# Designing a minibinder against a YqaJ recombinase domain protein

The target is the YqaJ viral recombinase domain-containing protein from Ruminococcus callidus.

Target sequence: MIAEYLGWDVVPGSGARDFHPGDIRSDCHLGECKTHTKTVNDIKFYSRVWNKIQHEAESEMRCPILFADNGTQKIENTWCMLPKRCVNILTLECVHNPDIKCNKSGIVIKHKYMKDTLHYSYAIIVSDFPDVSYPVMIVSLPTFKGILDGDL

Starting binder sequence: DDPRLDFFFGAYNARQAGDTEALREYVESALKSGQFLEYLKGALKVLSKYDKEAADKLKKDFKDSENEEIRKVIKSVK

In silico complex, binder last:
Amino acid sequence: MIAEYLGWDVVPGSGARDFHPGDIRSDCHLGECKTHTKTVNDIKFYSRVWNKIQHEAESEMRCPILFADNGTQKIENTWCMLPKRCVNILTLECVHNPDIKCNKSGIVIKHKYMKDTLHYSYAIIVSDFPDVSYPVMIVSLPTFKGILDGDL
Amino acid sequence: DDPRLDFFFGAYNARQAGDTEALREYVESALKSGQFLEYLKGALKVLSKYDKEAADKLKKDFKDSENEEIRKVIKSVK
Repeated sequence: MIAEYLGWDVVPGSGARDFHPGDIRSDCHLGECKTHTKTVNDIKFYSRVWNKIQHEAESEMRCPILFADNGTQKIENTWCMLPKRCVNILTLECVHNPDIKCNKSGIVIKHKYMKDTLHYSYAIIVSDFPDVSYPVMIVSLPTFKGILDGDL
Repeated sequence: DDPRLDFFFGAYNARQAGDTEALREYVESALKSGQFLEYLKGALKVLSKYDKEAADKLKKDFKDSENEEIRKVIKSVK
């Protein structure tokens, strides 16, 4: 779903080694996807998952990105987190450091809050994501596609 | 505040802007300084894709470096 929507490759598993980080990739990005088989009310971005994909993506000179959905398997219910410094945000409406649950293991955000806040061309900027020394940006999947396509 | 992150984002965004000369300068700075070598292979591969002649010149100039990690990276990038 996500790889096809973005026009990215699926990262093949190597039978000879442990799984490589990242489920999907392009020339410029390495993405890890977290999806559910049942509808959930919370979207979660874990710092341990982020740091793993960050390390692998940076070693390949790619932007790390996490994707999470609410279990509906729908584009409009899929959300992305990536480094703010990888994106020109001049065309985006940014909400800086909103009052959301940010604990030692990561960010947990109500899906309803995401739907109510992250309209097309909107972004959340989080400066204090745990164990990460740079700001991260959260956008809807359609907003991220708009950035990639140059529409934003 | 973190020079490693400044190197990574600088090189990445030079790539995204199509500024192959800036990208070449990042690669050369890592080669000359012996720093940021964890990013060298990826950065050199990207430079080679967009400016093969620049990448080949840097590989030739540093192929006999006294730094073993630099020599290994150069041999691993086509």

Every structure and binding outcome here comes from computation, not from experiment.

## 1. F9V, E38A and A43K

With F9V, E38A and A43K, the binder ranks far worse than the starting design, which remains our template. On helix 1, binder F9 lies against target P83, R85, C86 and Y134, while E38 and A43 on helix 3 only graze the target. The variant cannot be placed reliably. Valine is probably too short to replace the ring, but the other changes may share the blame.

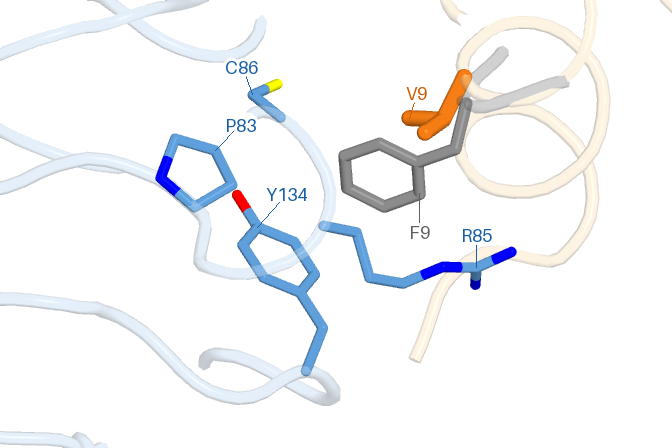
F9V laid onto the template's pose, with the old side chain gray, the new one orange, and target P83, R85, C86 and Y134 blue. In every panel, a dashed line is a polar contact in that particular model; the text goes by what most predictions agree on, which may be fewer bonds.

## 2. Y12L, N13D and Q16W

Combining Y12L, N13D and Q16W on helix 1 is expected to hurt badly. Leucine still reaches target M61, R62 and C63, but gives up the tyrosine's packing against C28 and C86 and its hydrogen bond to the C28 backbone. Binder D13 trades a backbone hydrogen bond for a salt bridge with target R85, while binder D6 loses its own bridge there. W16 extends to target H29, apparently too little compensation.

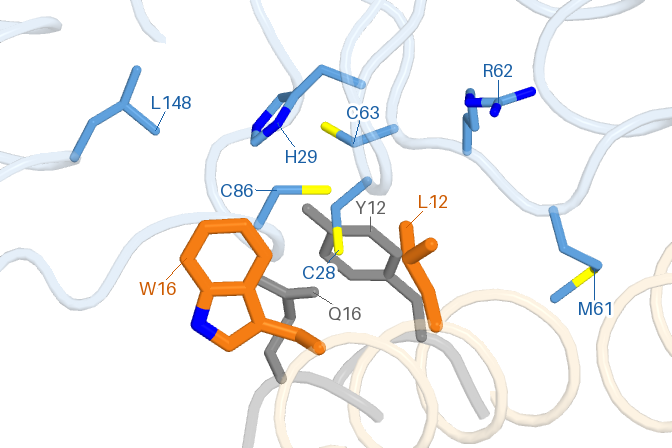
Y12L and Q16W beside target C28, H29, M61, R62, C63 and C86.

## 3. Y12W and G42P

The variant carrying Y12W and G42P ranks better and becomes the template. Tryptophan preserves the tyrosine's contacts, including the hydrogen bond to the target's C28 backbone, and its larger ring also reaches target H29. On helix 3, proline rests against target S59 and E60, which glycine only brushes. Binder R15 also gains a salt bridge to target D27 and a hydrogen bond to the E60 backbone. Fuller packing plausibly helps, though neither change is tested alone.

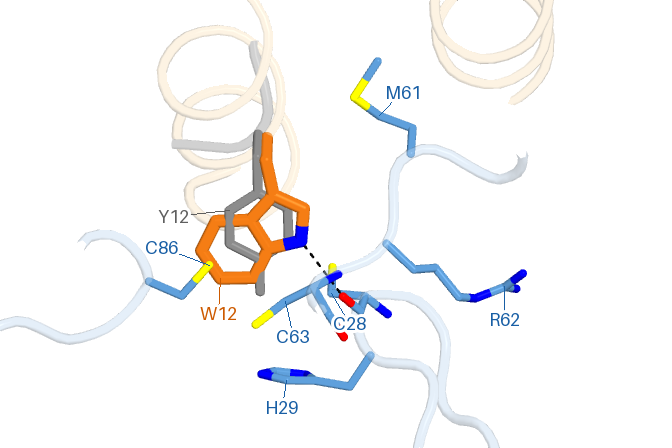
Y12W among target C28, H29, M61, R62, C63 and C86.

## 4. L5H, F8M and N13M

Together, L5H, F8M and N13M underperform heavily in silico, so the template stands. Histidine stays against target Y134 and adds a hydrogen bond to S133. Further along helix 1, M8 lacks the phenylalanine's contact with target M61, and M13 touches target C86 instead of bonding to the R85 backbone. Those losses seem the likelier cause, with flexible methionines replacing a flat ring and a polar amide.

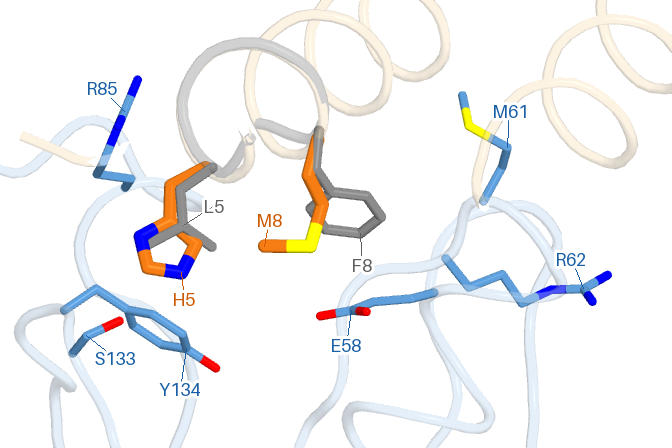
L5H and F8M with target E58, M61, S133 and Y134.

## 5. V46Q

V46Q alone ranks worse and is dropped. In the template, this helix 3 valine sits against target M61, whereas glutamine makes a hydrogen bond to that residue's backbone. Other contacts shift too: binder Y39 and P42 close in on M61, and R15 loses its bond to the target's E60 backbone. The result suggests that compact, nonpolar cover is worth more here than an added hydrogen bond.

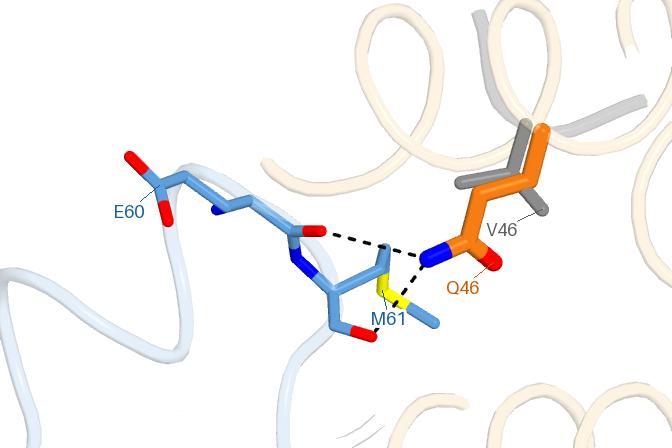
V46Q next to target E60 and M61.

## 6. R15H

R15H outperforms the template in silico and is carried forward. The helix 1 arginine looks well connected, with a salt bridge to target D27 and hydrogen bonds to the D27, E60 and M61 backbones, but its positive charge lies near target R62. Histidine retains just the D27 backbone bond and contact with target C28. Meanwhile, binder P42 settles against target M61, and binder Y50 against D27. A smaller, mostly neutral side chain may relieve repulsion and let helix 3 fit more closely.

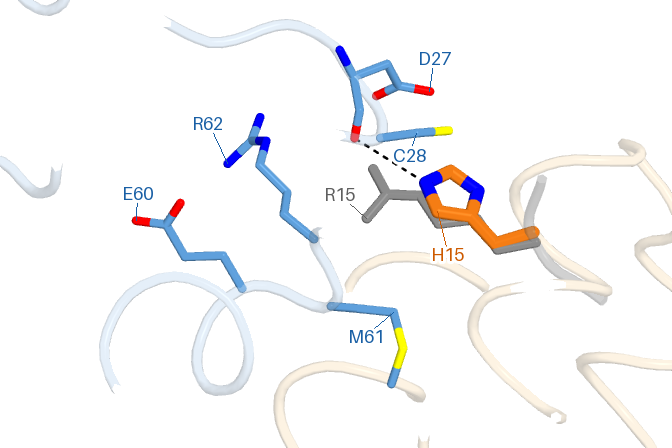
R15H with target D27, C28, E60, M61 and R62.

## 7. D1N and Y50Q

D1N with Y50Q leaves the ranking about level, and neither is adopted. Binder position 1 has no lasting target contact in either form. On helix 3, Q50 gives up the tyrosine's packing and hydrogen bond with target D27, and binder H15 loses its bond to the D27 backbone. These interactions appear to be dispensable in this setting.

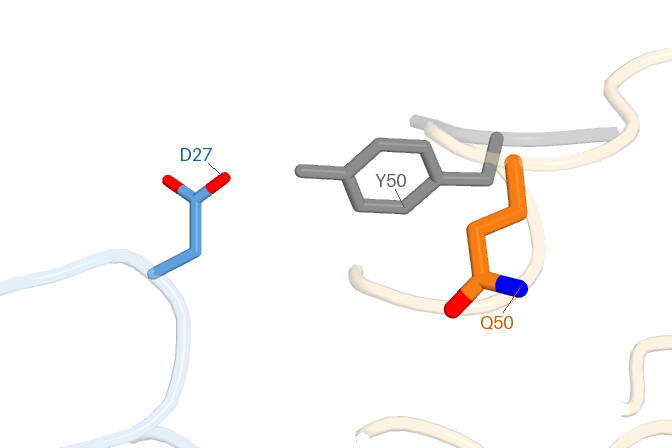
Y50Q near target D27.

## 8. L23M, S48N and V73I

Introducing L23M, S48N and V73I makes little predicted difference, and the template is unchanged. These positions lie on binder helices 2, 3 and 5, and none holds a steady contact with the target. The new M23 just grazes target M61. A neutral result fits modest substitutions outside the main contact surface.

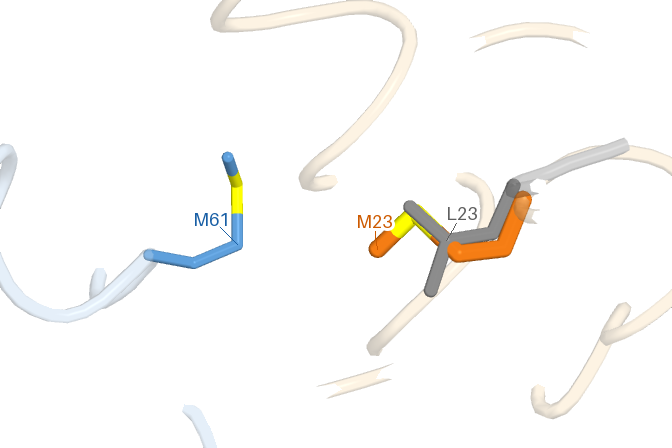
L23M near target M61.

## 9. Y39K and A43L

The helix 3 pair Y39K and A43L ranks far worse and is discarded. Lysine replaces the ring's packing against target E58 with a salt bridge, and leucine makes fuller contact with target M61 than alanine does. However, binder A11 loses M61, and binder Y50 no longer lies against target D27. Leucine may crowd its neighbours, or a salt bridge may be a poor substitute for aromatic packing.

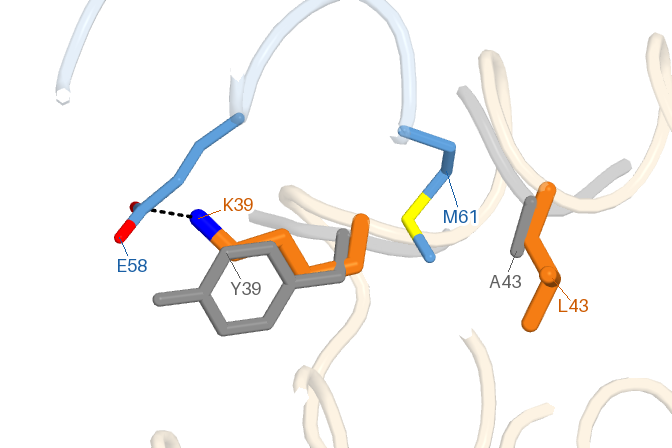
Y39K and A43L beside target E58 and M61.

## 10. W12R and Y50L

W12R plus Y50L is expected to hurt, so the template stays. Arginine hydrogen-bonds to the backbones of target C28 and C86, but lacks the indole's packing against C28 and H29. L50 lets go of target D27, and binder H15 loses its backbone bond there. Since similar D27 losses are tolerated in step 7, suspicion falls mainly on removing the broad ring at position 12.

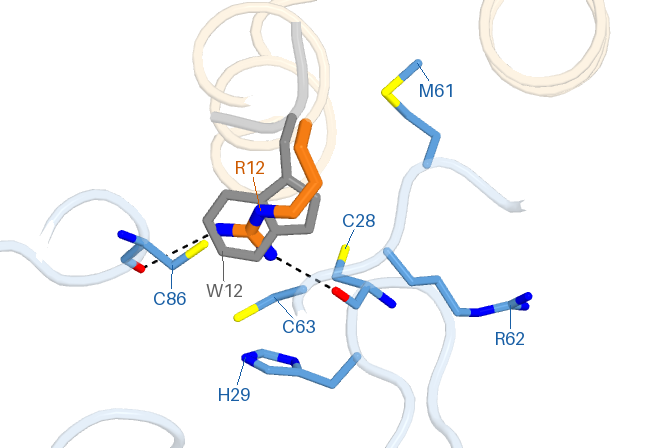
W12R among target C28, H29, M61, R62, C63 and C86.

## 11. L5Y, Q16T and Y39R

With L5Y, Q16T and Y39R, the design underperforms by a wide margin in silico and is set aside. The original side chains rest against target Y134, C28 and E58, respectively, so separate parts of the interface are disturbed at once. No dependable bound arrangement emerges, and the contacts cannot tell us which change matters most.

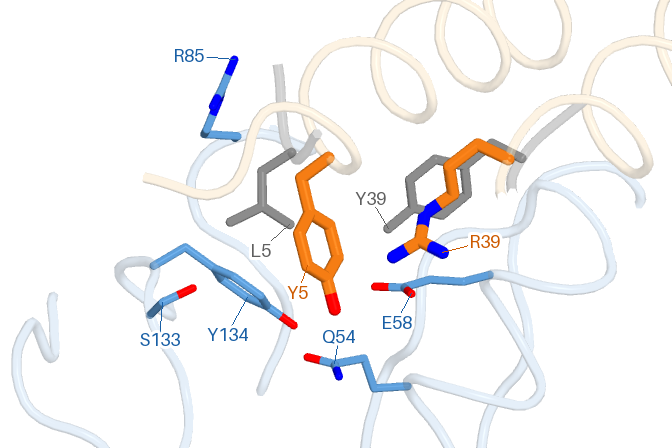
L5Y and Y39R laid onto the template's pose, with target Q54, E58, R85, S133 and Y134.

## 12. F8G and F9L

F8G and F9L together rank far worse, and the template keeps both phenylalanines. Binder F8 covers target E58 and M61, while F9 covers the patch around target P83 and Y134. Without them, the binder's placement becomes uncertain. Lost nonpolar surface is a reasonable explanation, and glycine may also destabilize helix 1.

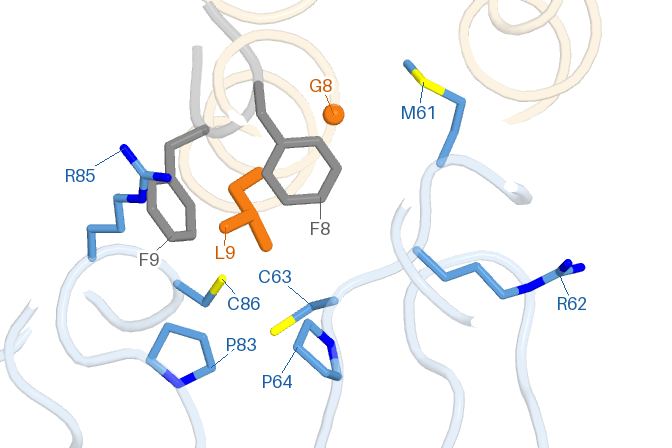
F8G and F9L with target M61, R62, P83, R85 and C86.

## 13. F8V and Y39F

Pairing F8V with Y39F is expected to hurt substantially, and neither is kept. Valine loses target M61 and scarcely reaches E58, whereas F39 still lies against E58 without the tyrosine hydroxyl. New polar links, from binder R4 to target E58 and binder H15 to target D27, do not rescue the design. Shrinking position 8 looks the more costly change, although it is not isolated.

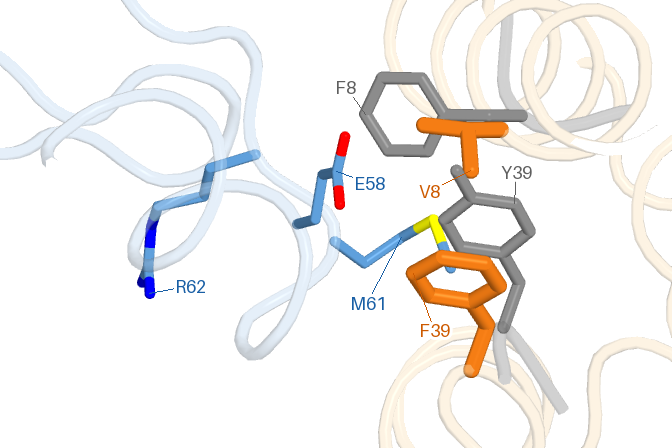
F8V and Y39F beside target E58, M61 and R62.

## 14. D1N, L5D and S29L

The combination of D1N, L5D and S29L ranks better, giving a new template with all three. Early in helix 1, aspartate exchanges leucine's contact with target Y134 for a hydrogen bond to S133, which suits a polar loop residue. Binder N1 brushes target R85, and L29 on helix 2 stays off the interface. D1N also appears in the neutral step 7, so the gain more likely comes from D5 or from leucine's helix-forming tendency at position 29.

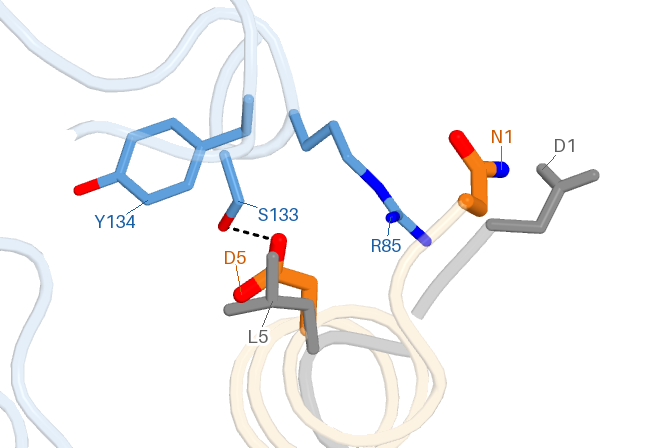
L5D and D1N with target R85, S133 and Y134.

## 15. P42A

P42A ranks about the same, so proline stays. Alanine meets the same target residues, S59, E60 and M61. A small nonpolar side chain seems sufficient at this point on helix 3, with no particular need for proline's ring.

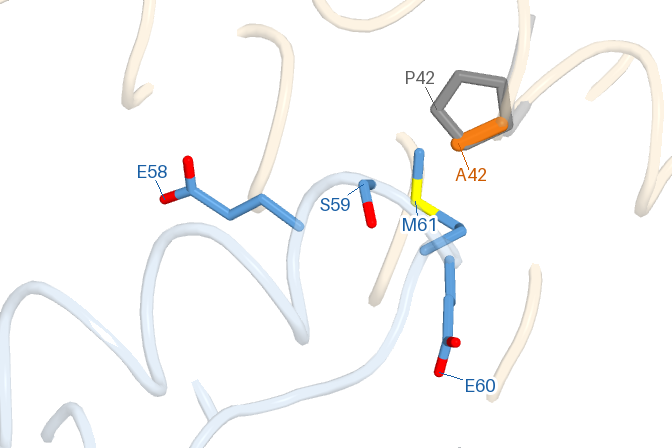
P42A alongside target E58, S59, E60 and M61.

## 16. F8K and A43L

F8K with A43L underperforms severely in silico and is rejected. Lysine forms a salt bridge with target E58 but abandons M61, which binder L43 now contacts. Along helix 1, W12 and Q16 lose their packing against target C28, and H15 exchanges its backbone partner from target D27 to M61. The helix appears to shift, and as in step 9, a new charge pair with E58 cannot be judged separately from the bulkier L43.

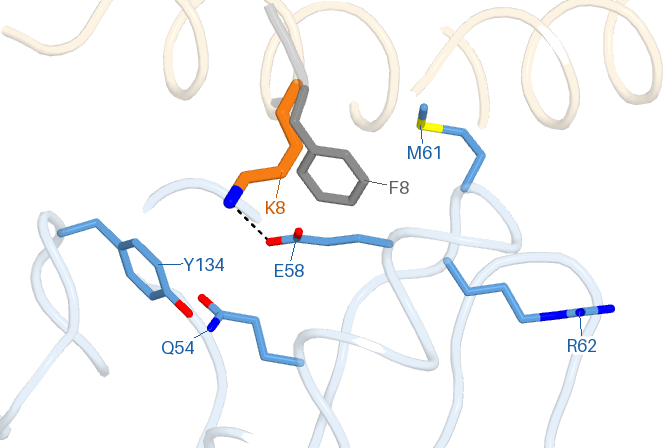
F8K with target Q54, E58, M61, R62 and Y134.

## 17. D2S, F9Y and Y50R

A design bearing D2S, F9Y and Y50R ranks far worse, leaving the template in place. Y9 retains target P83, R85 and C86 but loses Y134, and binder position 2 loses a faint contact with target S133. Target D27 loses binder position 50, the H15 backbone bond and the K49 salt bridge. The added hydroxyl may fit poorly, or placing arginine beside K49 may unsettle the D27 contacts.

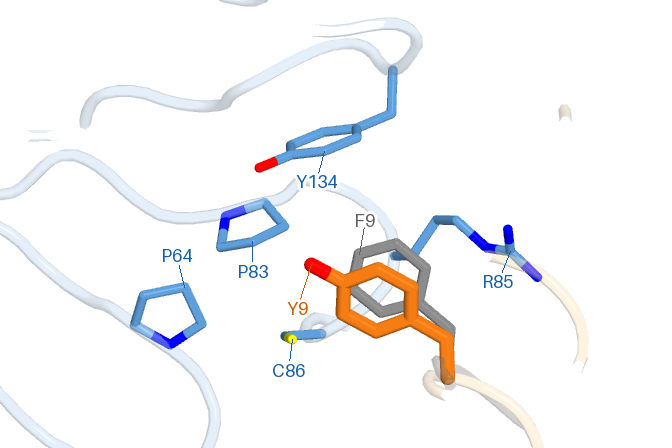
F9Y among target P64, P83, R85, C86 and Y134.

## 18. N1E, F9M and Y39K

Taken together, N1E, F9M and Y39K are expected to hurt greatly and are not retained. They remove the rings that meet the target's P83 patch and E58, and put an acid at the binder's N-terminus. The predicted complex is too uncertain to interpret, though the result agrees with earlier steps that replace F9 or Y39.

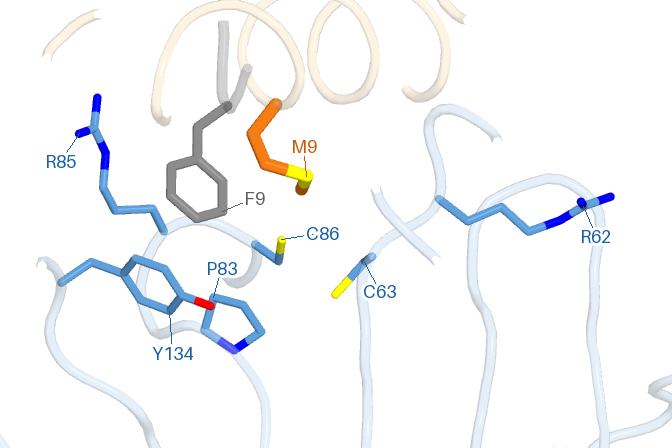
F9M with target R62, C63, P83, R85, C86 and Y134.

## 19. D5E and F9H

D5E and F9H rank far worse as a pair, and the template holds. The longer acid forms a salt bridge with target R85, but loses S133 and approaches the negative charge of target E58. Of the phenylalanine's partners, histidine keeps only R85. Binder W12 also loses target H29, and N13 its bond to the R85 backbone. Both charge repulsion and a smaller, more polar ring could contribute.

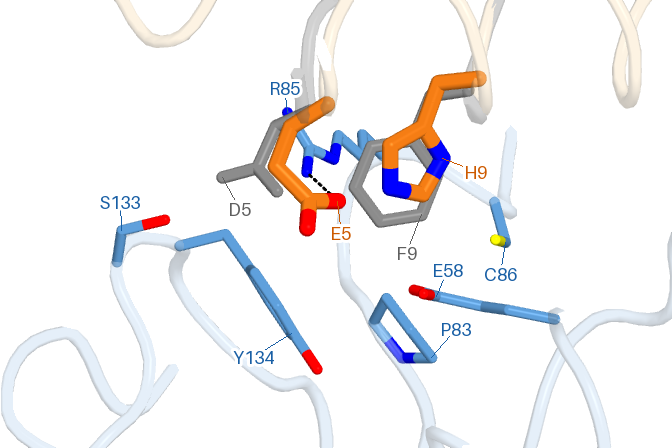
F9H and D5E with target E58, P83, R85, C86, S133 and Y134.

## The resulting design

The best design is the template from step 14, carrying D1N, L5D, Y12W, R15H, S29L and G42P. It ranks far better than the start, and its interface is predicted with confidence.

Final binder sequence: NDPRDDFFFGAWNAHQAGDTEALREYVELALKSGQFLEYLKPALKVLSKYDKEAADKLKKDFKDSENEEIRKVIKSVK

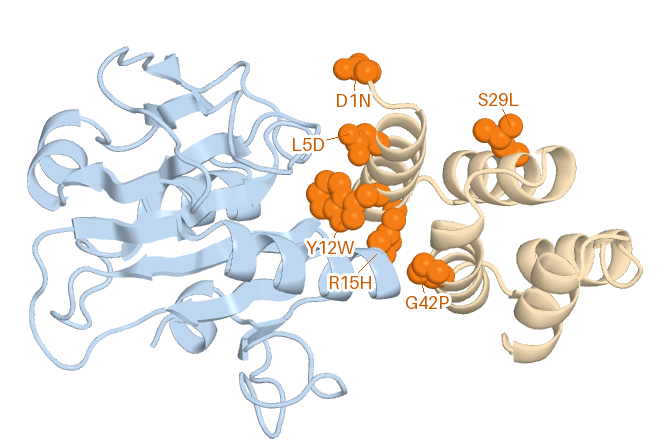
The whole final complex, with the target pale blue, the binder pale orange, and side chains that differ from the start as orange spheres.

## What this target wants from a binder

The predictions favor an aromatic face on binder helix 1. F8 covers target E58 and M61, and F9 meets target P83, R85, C86 and Y134. W12 spans target C28, H29, M61 to C63 and C86 while hydrogen-bonding to the C28 backbone. Helix 3 adds Y39 against target E58. Every variant replacing F8, F9 or Y39 ranks far worse, though each carries other changes too.

Around target M61, the favored design uses compact nonpolar residues: A11, V46, and proline or alanine at 42. Polar side chains complete the interface, with binder D5 reaching target S133, D6 and N13 engaging target R85, and K49 pairing with target D27. Histidine is preferred to arginine at 15, possibly because target R62 is close, while Y50 appears replaceable.

The predictions argue against shrinking the aromatic side chains or putting glutamine at 46, and they suggest caution with bulk at 43 and with like charges near target E58 or R62. Above all, avoid giving up central packing for a salt bridge or hydrogen bond, since designs making that exchange repeatedly rank worse.